# Redesigning a minibinder against an Empedobacter helix-turn-helix transcriptional regulator

Target sequence: MIDVQFYKGTLQPIILKLLQDNGKMYGYEIISKIKILSNNQFEIKEGALYPILHKLETQNVIEVEAVKINGRIRKYYKLTEIGQKETVNRLASLNETIDQIQNLINPKLSNL

Starting binder: SLNISDEELEEIVEAVFGLANNDAYFDEFVRNYDAIMELLRRILEEADLSEETKEDLIIYIEMFEREYEDWLKLEAEQ

The predicted pose of the binder on its target:
Amino acid sequence: MIDVQFYKGTLQPIILKLLQDNGKMYGYEIISKIKILSNNQFEIKEGALYPILHKLETQNVIEVEAVKINGRIRKYYKLTEIGQKETVNRLASLNETIDQIQNLINPKLSNL
Amino acid sequence: SLNISDEELEEIVEAVFGLANNDAYFDEFVRNYDAIMELLRRILEEADLSEETKEDLIIYIEMFEREYEDWLKLEAEQ
């Protein structure tokens, strides 16, 4: 079983990476893509996703494009210009954290 | 006062998303909108929730309100 608390701490930079790679995405596409890319190990719930998207929107990191389709309003999410730069920074920070954790668990013997 | 766990609230919220974000069940969301929103607002006001959970619940309420308002606007335009 995947630890929900652990992946919540990494979910924001993962969402940003998906938007960087795929352009604009519907919320259901974000959920589906995370599930597929994790080999069905991460199935995020809408209740976990949408507060993150809301926070990113209020920070002007992402923006929402509303489109009328078949009598419904559907909303795409995409990175802003600021969000493109923030994505680079937040992914770099995530990678550094991953490296630090790996060093704590499996310290290198031959680092010269 | 209202005793609800974070897990029970999560179940309610996921059920509402299952109605609001699924075209097959959207009519049910609309039909039950007033009751759903009354329940969520009562939970927000009366339940002993952490500040983080309160912030999330406020976001959910705003999102469901926006979905309903968008639908009303489309219905009025015919």
């Amino acid at each position: 079983m995947i630890d929900v608390q652990f992946y919540k701490g990494t979910l924001q930079p993962i969402i940003l990476k998906l938007l960087q790679d795929n352009g604009k995405m519907y919320g259901y596409e974000i959920i589906s893509k995370i599930k597929i890319l994790s080999n069905n190990q991460f199935e995020i719930k809408e209740g976990a996703l949408y507060p993150i998207l809301h926070k990113l929107e209020t920070q002007n990191v992402i923006e929402v494009e509303a489109v009328k389709i078949n009598g419904r309003i559907r909303k795409y999410y995409k990175l802003t210009e600021i969000g493109q730069k923030e994505t680079v920074n937040r992914l770099a920070s995530l990678n550094e954290t991953i490296d630090q954790i790996q060093n704590l668990i499996n310290p290198k013997l031959s680092n010269l | 006062s209202l005793n609800i766990s974070d897990e029970e609230l999560e179940e309610i919220v996921e059920a509402v998303f299952g109605l609001a974000n699924n075209d097959a069940y959207f009519d049910e969301f609309v039909r039950n909108y007033d009751a759903i929103m009354e329940l969520l607002r009562r939970i927000l006001e009366e339940a002993d929730l952490s500040e983080e959970t309160k912030e999330d619940l406020i976001i959910y309420i705003e999102m469901f309100e926006r979905e309903y308002e968008d639908w009303l606007k489309l219905e009025a335009e015919q």

All structures and outcomes described here come from computation, and none has been measured in an experiment.

## Candidate 1

The binder receives p.Glu10Gln + p.Arg66Gln + p.Leu74Asp. Glu10, in helix 1, forms a salt bridge with target Lys45. In helix 3, Arg66 sits near the like-charged target Lys75, and Leu74 packs against target Lys68, Arg72 and Ile73.

The predicted effect is negative, so the starting design remains the current lead. Both glutamines only graze the target, and Asp74 trades its packing for a salt bridge with target Lys68. Binder Glu52 gains a bridge to target Lys8, while binder Glu67 loses one to target Lys75. Losing leucine's nonpolar surface may matter, but no substitution is isolated.

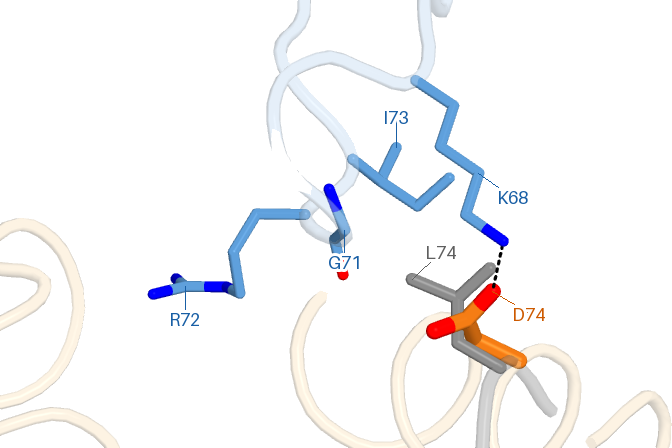
p.Leu74Asp beside target Lys68, Gly71, Arg72 and Ile73, with the old side chain in gray, the new one in orange and target residues in blue. These views use one predicted model apiece and draw its polar contacts as dashes; the text follows the consensus of the predictions, so the two can differ.

## Candidate 2

With p.Asp23His, the change falls on a binder loop residue that makes a salt bridge with target Arg72.

This has a negative predicted effect. His23 packs against that arginine, and binder Asp27 takes up a salt bridge with it. Since charge pairing survives nearby, the bulky ring may simply suit this loop poorly.

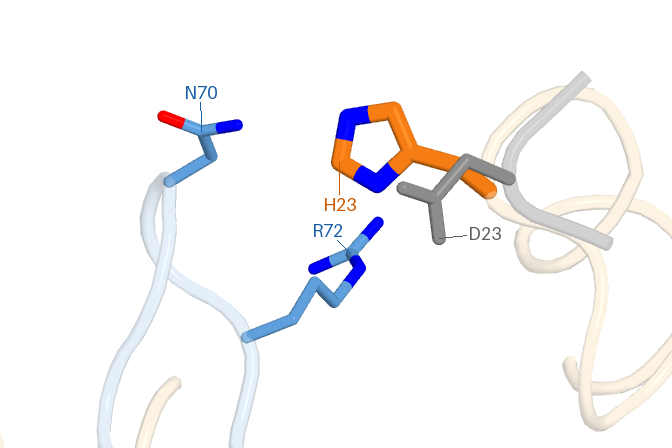
p.Asp23His with target Asn70 and Arg72.

## Candidate 3

Next is p.Asn21His, in helix 1, where the binder's asparagine hydrogen-bonds to target Glu46 and packs against it.

The predicted effect is positive, and this becomes the current lead. His21 keeps the hydrogen bond and packs against target Tyr50, so the likely advantage is a ring that serves both a polar and an aromatic neighbor. Elsewhere, binder Glu52 pairs with target Lys8, while binder Phe17 and Glu67 lose their packing and salt bridge with target Gly47 and Lys75, respectively.

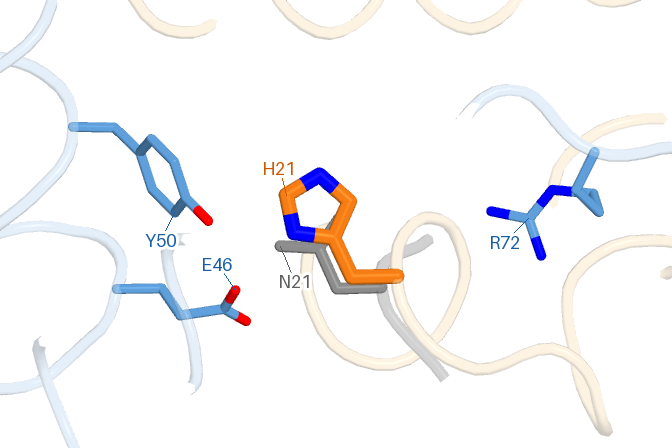
p.Asn21His with target Glu46, Tyr50 and Arg72.

## Candidate 4

This candidate combines p.Ala20Leu + p.Ile59Gln + p.Leu74Met. The backbone of binder Ala20, in helix 1, hydrogen-bonds to target Arg72. In helix 3, Ile59 rests on target Pro51 and His54, and Leu74 on target Lys68, Arg72 and Ile73.

The predicted effect is strongly negative, and the binder can no longer be placed reliably. Crowding at position 20 or lost nonpolar packing at 59 could contribute, but there are no trustworthy contacts to check.

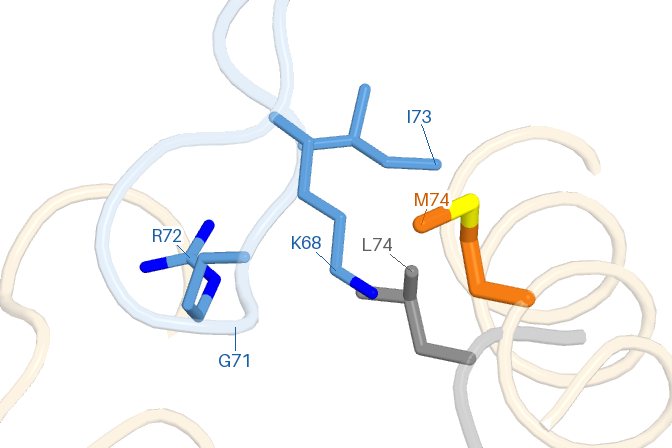
p.Leu74Met with target Lys68, Gly71, Arg72 and Ile73.

## Candidate 5

In helix 3, p.Met63Leu replaces a binder methionine that packs against target Tyr50.

A positive predicted effect makes this the current lead. Leu63 packs against the same tyrosine. Binder Phe17 regains target Gly47, binder Ile59 reaches target Lys55, and binder Arg66 forms a salt bridge with target Glu57. The shorter, less flexible leucine may let the helices settle more snugly.

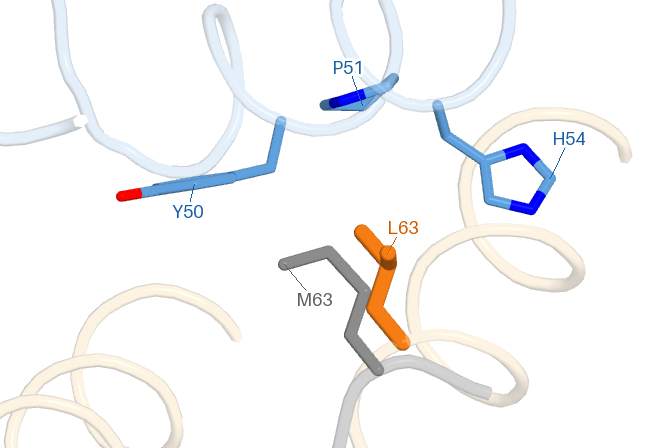
p.Met63Leu with target Tyr50, Pro51 and His54.

## Candidate 6

The substitution p.Lys73Ala shortens a helix 3 residue that has no lasting contact with the target.

The predicted effect is neutral, leaving the current lead in place. Alanine makes no steady contact either, which probably explains the indifference. Binder Glu77 gains a salt bridge with target Lys68, and binder Asp23 loses one with target Arg74.

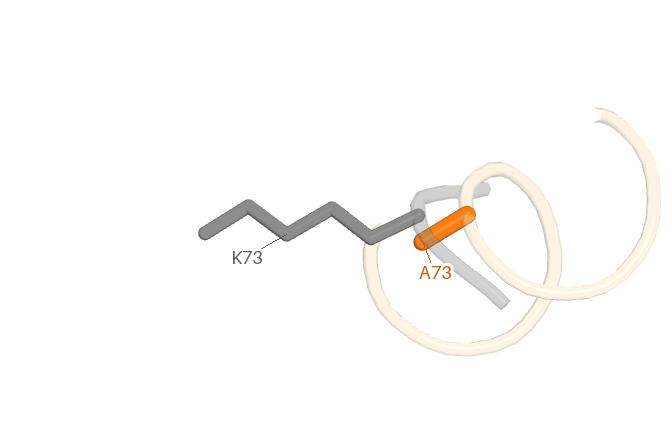
p.Lys73Ala, with no target residue near enough to draw.

## Candidate 7

Here p.Asn22Thr + p.Asp23Ser + p.Phe26Tyr alters the binder loop. Asn22 brushes target Arg72, Asp23 forms salt bridges with target Arg72 and Arg74, and Phe26 packs against target Arg72.

Together, their predicted effect is strongly negative. Thr22 and Ser23 only skim the arginine at target position 72, while Tyr26 still packs against it. The lost salt bridges are the visible difference, but altered loop shape or the added tyrosine hydroxyl could also be responsible.

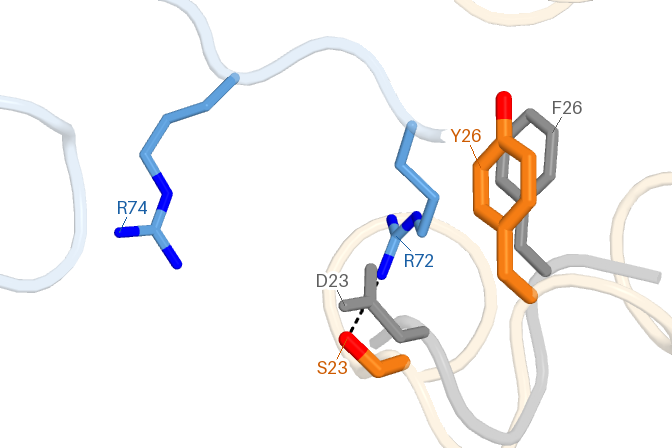
p.Asp23Ser and p.Phe26Tyr with target Arg72 and Arg74.

## Candidate 8

The next combination is p.Ala20Lys + p.Arg66Phe + p.Glu67Tyr. Binder Ala20 makes its backbone hydrogen bond to target Arg72. Binder Arg66 pairs with target Glu57 and lies near target Lys75, which binder Glu67 touches lightly.

For this set, the predicted effect is strongly negative, with no dependable binding arrangement. A lysine near target Arg72 could be repelled, and the aromatic rings could crowd a charged surface. Neither explanation is tested separately.

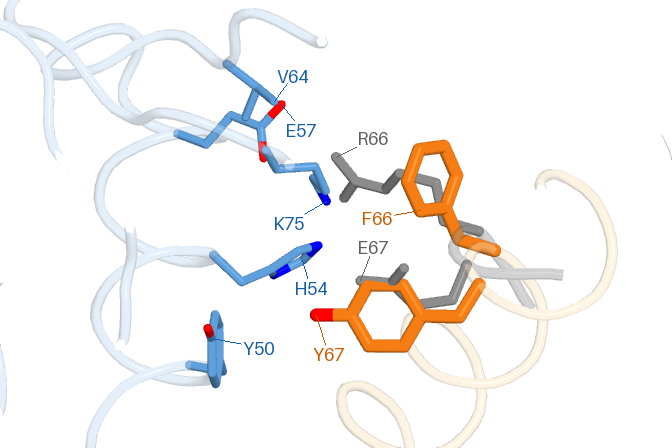
p.Arg66Phe and p.Glu67Tyr with target Tyr50, His54, Glu57, Val64 and Lys75.

## Candidate 9

The substitution p.His21Asp replaces the binder histidine that hydrogen-bonds to target Glu46 and packs against target Tyr50.

Its predicted effect is negative. Asp21 loses both interactions and puts a negative charge beside the target's glutamate. Asparagine and histidine can each donate a hydrogen bond there, whereas a charged aspartate side chain cannot, which likely explains why it fares poorly.

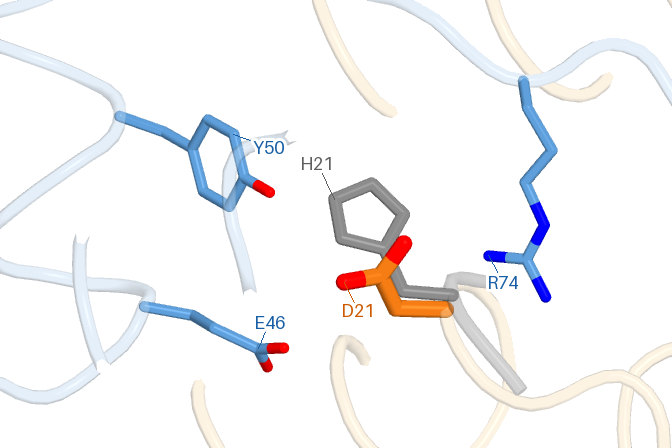
p.His21Asp with target Glu46, Tyr50 and Arg74.

## Candidate 10

In helix 1, p.Glu10Asn replaces the binder's salt-bridge partner for target Lys45.

The predicted effect comes out neutral, and the current lead stands. Asn10 has no steady target contact, and binder Arg66 is no longer close to target Lys75. The bridge appears dispensable, perhaps because water competes well for such charges.

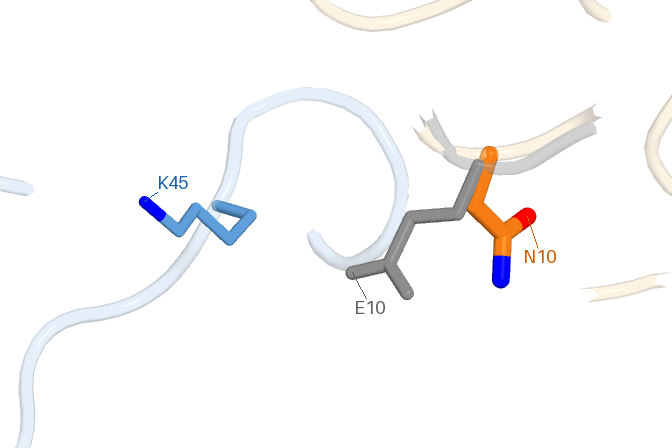
p.Glu10Asn with target Lys45.

## Candidate 11

Helix 3 receives p.Glu52Ala + p.Glu67Val + p.Asp70Thr. In the current lead, Glu52 has no steady target contact, Glu67 grazes target Lys75, and Asp70 bridges to that lysine while packing against target Ile73.

The result is a strongly negative predicted effect, with the binder's placement uncertain. Removing acids near target Lys75 may hurt, and beta-branched valine and threonine tend to destabilize helices. Their separate contributions are unknown.

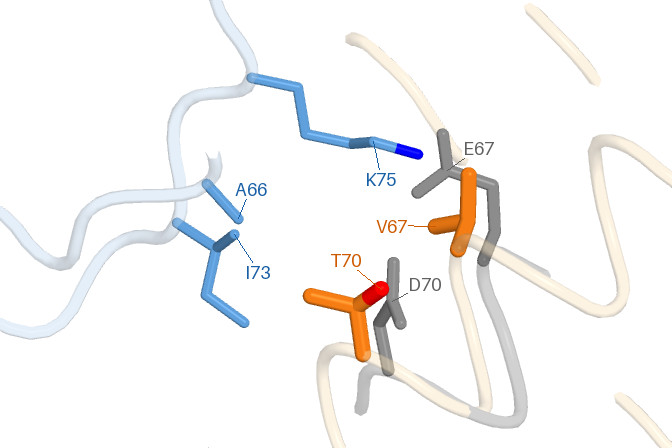
p.Asp70Thr and p.Glu67Val with target Ala66, Ile73 and Lys75.

## Candidate 12

This candidate carries p.Ala20Met + p.Phe26Asp + p.Gln78Arg. Binder Ala20 and Phe26 hold target Arg72 through a backbone hydrogen bond and packing, respectively. The binder's terminal Gln78 brushes target Lys68.

The predicted effect is strongly negative. Met20 only grazes target Arg72, Asp26 and Arg78 make no steady contact, and binder Ile59 loses target Lys55. A loosened hold on the target's arginine is a plausible cause. Notably, the new acid at 26 forms no salt bridge to replace the ring's packing.

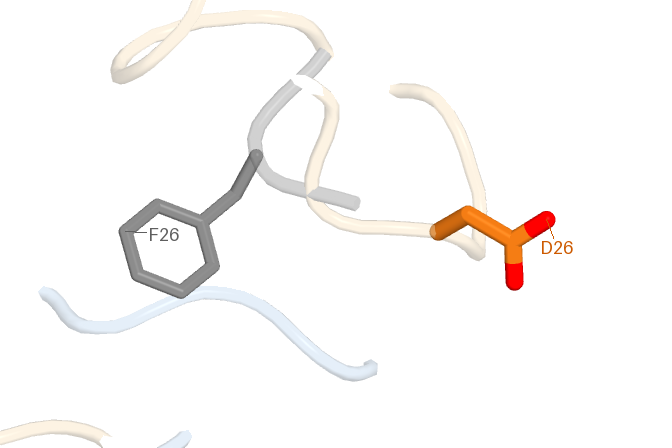
p.Phe26Asp, with the old binder overlaid on the new pose and no target residue near enough to draw.

## Candidate 13

With p.Arg66Asn, helix 3 gives up an arginine that pairs with target Glu57 but sits near the positive target Lys75.

Here the predicted effect is neutral, and the substitution is not kept. Asn66 only touches target Lys75 lightly. Binder Glu77 gains a bridge to target Lys68, and binder Ile59 loses target Lys55. Giving up an attraction along with a repulsion may roughly balance out.

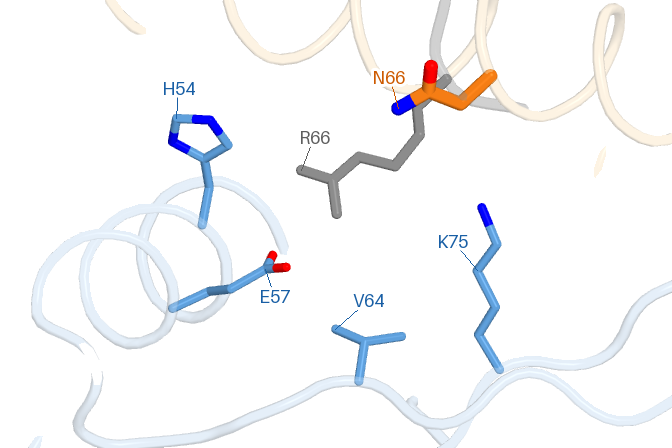
p.Arg66Asn with target His54, Glu57, Val64 and Lys75.

## Candidate 14

In p.Tyr60Asn + p.Arg66Glu + p.Asp70Glu, every change lies in helix 3. Tyr60 hydrogen-bonds to the backbone of target Gly47 and packs against target Gly47 and Pro51. Arg66 pairs with target Glu57 near target Lys75, and Asp70 contacts target Ile73 and Lys75.

The predicted effect is positive, and all three substitutions enter the current lead. Asn60 keeps the hydrogen bond and the proline packing. Glu66 now forms a salt bridge with target Lys75, while Glu70 preserves the aspartate's interactions. Binder Glu10 loses its bridge to target Lys45, and binder Glu62 loses a hydrogen bond to target His54. Turning repulsion into attraction at 66 is an appealing explanation, though the credit belongs to the set.

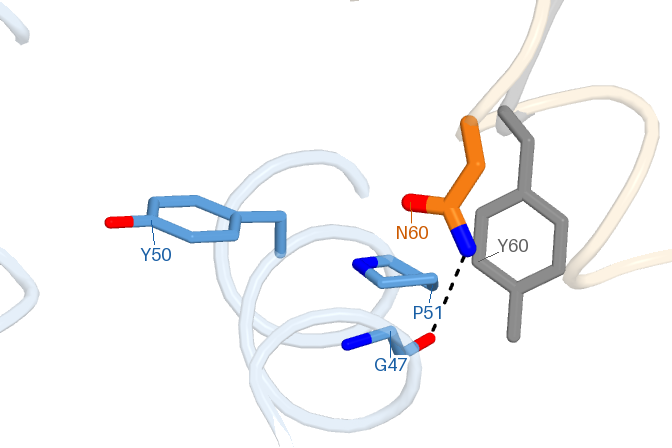
p.Tyr60Asn with target Gly47, Tyr50 and Pro51.

## Candidate 15

Back in the binder loop, p.Asp23Gln replaces the acid that pairs with target Arg72 and Arg74.

The predicted effect is neutral, so Asp23 stays. Gln23 only brushes target Arg72, suggesting that these salt bridges are not essential to the current lead. Charge loss alone therefore seems insufficient to explain candidates 2 and 7, although those had different backgrounds.

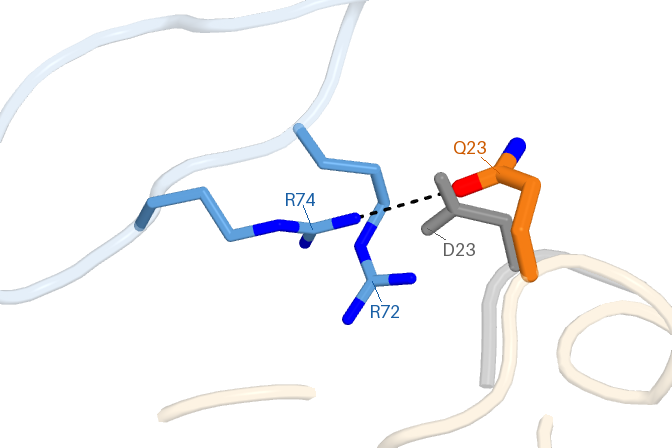
p.Asp23Gln with target Arg72 and Arg74.

## Candidate 16

The substitution p.Glu62Ala trims a helix 3 residue that now lacks a steady target contact.

With a neutral predicted effect, it leaves the current lead unchanged. Ala62 also makes no lasting contact, and binder Asp23 loses its bridge to target Arg74. Position 62 appears to contribute little.

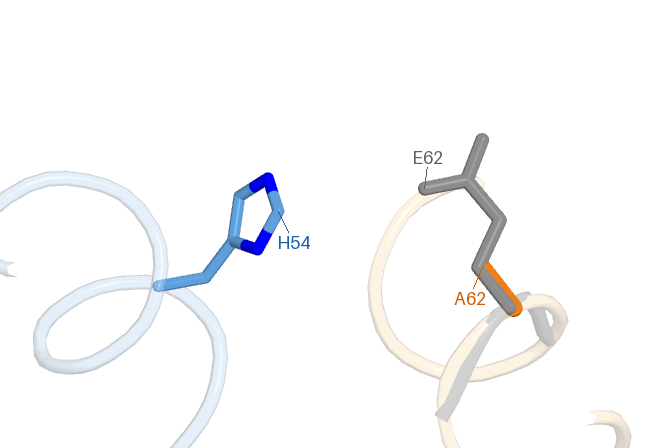
p.Glu62Ala with target His54.

## Candidate 17

In helix 2, p.Arg31Glu reverses the charge of a binder residue with no persistent target contact.

The predicted effect is neutral, and the current lead is retained. Glu31 likewise stays clear of the target, probably too far away for its charge to matter.

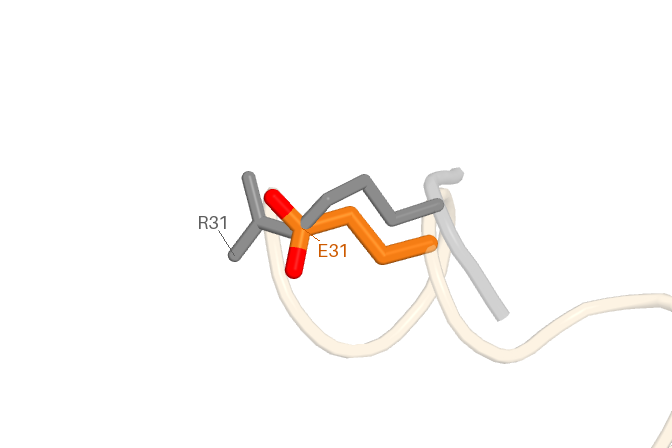
p.Arg31Glu, with no target residue near enough to draw.

## What this target wants from a binder

The best design is candidate 14, carrying p.Asn21His + p.Tyr60Asn + p.Met63Leu + p.Arg66Glu + p.Asp70Glu. It is predicted to be far better than the start, and its interface is modelled with confidence.

Final binder: SLNISDEELEEIVEAVFGLAHNDAYFDEFVRNYDAIMELLRRILEEADLSEETKEDLIINIELFEEEYEEWLKLEAEQ

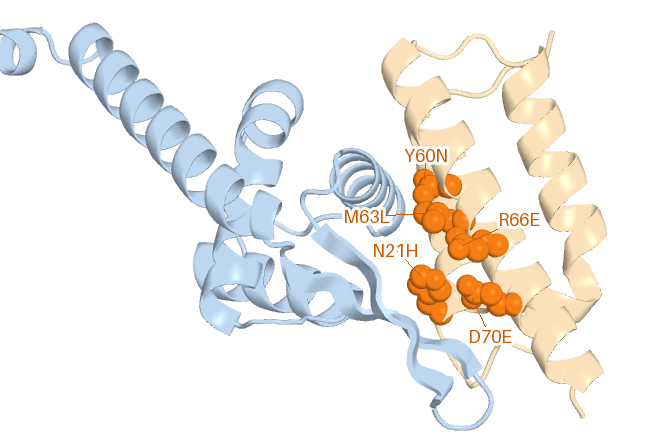
The whole final complex, with the target in pale blue, the binder in pale orange and side chains that differ from the start as orange spheres.

The predictions favor close packing along the target helix running from Glu46 to Lys55. Binder Phe17, His21 and Leu63 surround target Tyr50, while binder Asp56, Ile59 and Asn60 cover target Pro51. Binder Glu14 and Asn60 hydrogen-bond to the target backbone. The clearest individual preferences are leucine over methionine at 63 and, at 21, a ring that can also hydrogen-bond to target Glu46.

Along the target's basic strands, the favored design places glutamates at binder positions 66 and 70 toward target Lys75, and binder Leu74 against target Lys68 and Ile73. Small binder Ala20 and aromatic Phe26 hold target Arg72. These preferences are less certain, because the evidence comes from combined substitutions.

The predictions argue against aspartate at binder position 21 and histidine at 23. They also suggest caution about enlarging Ala20, replacing the nonpolar side chains at 26, 59 and 74, or stripping acids from around target Lys75. Binder positions 10, 31, 62 and 73 tolerate the single substitutions tried, and 23 accepts glutamine, so not every modelled salt bridge needs preserving.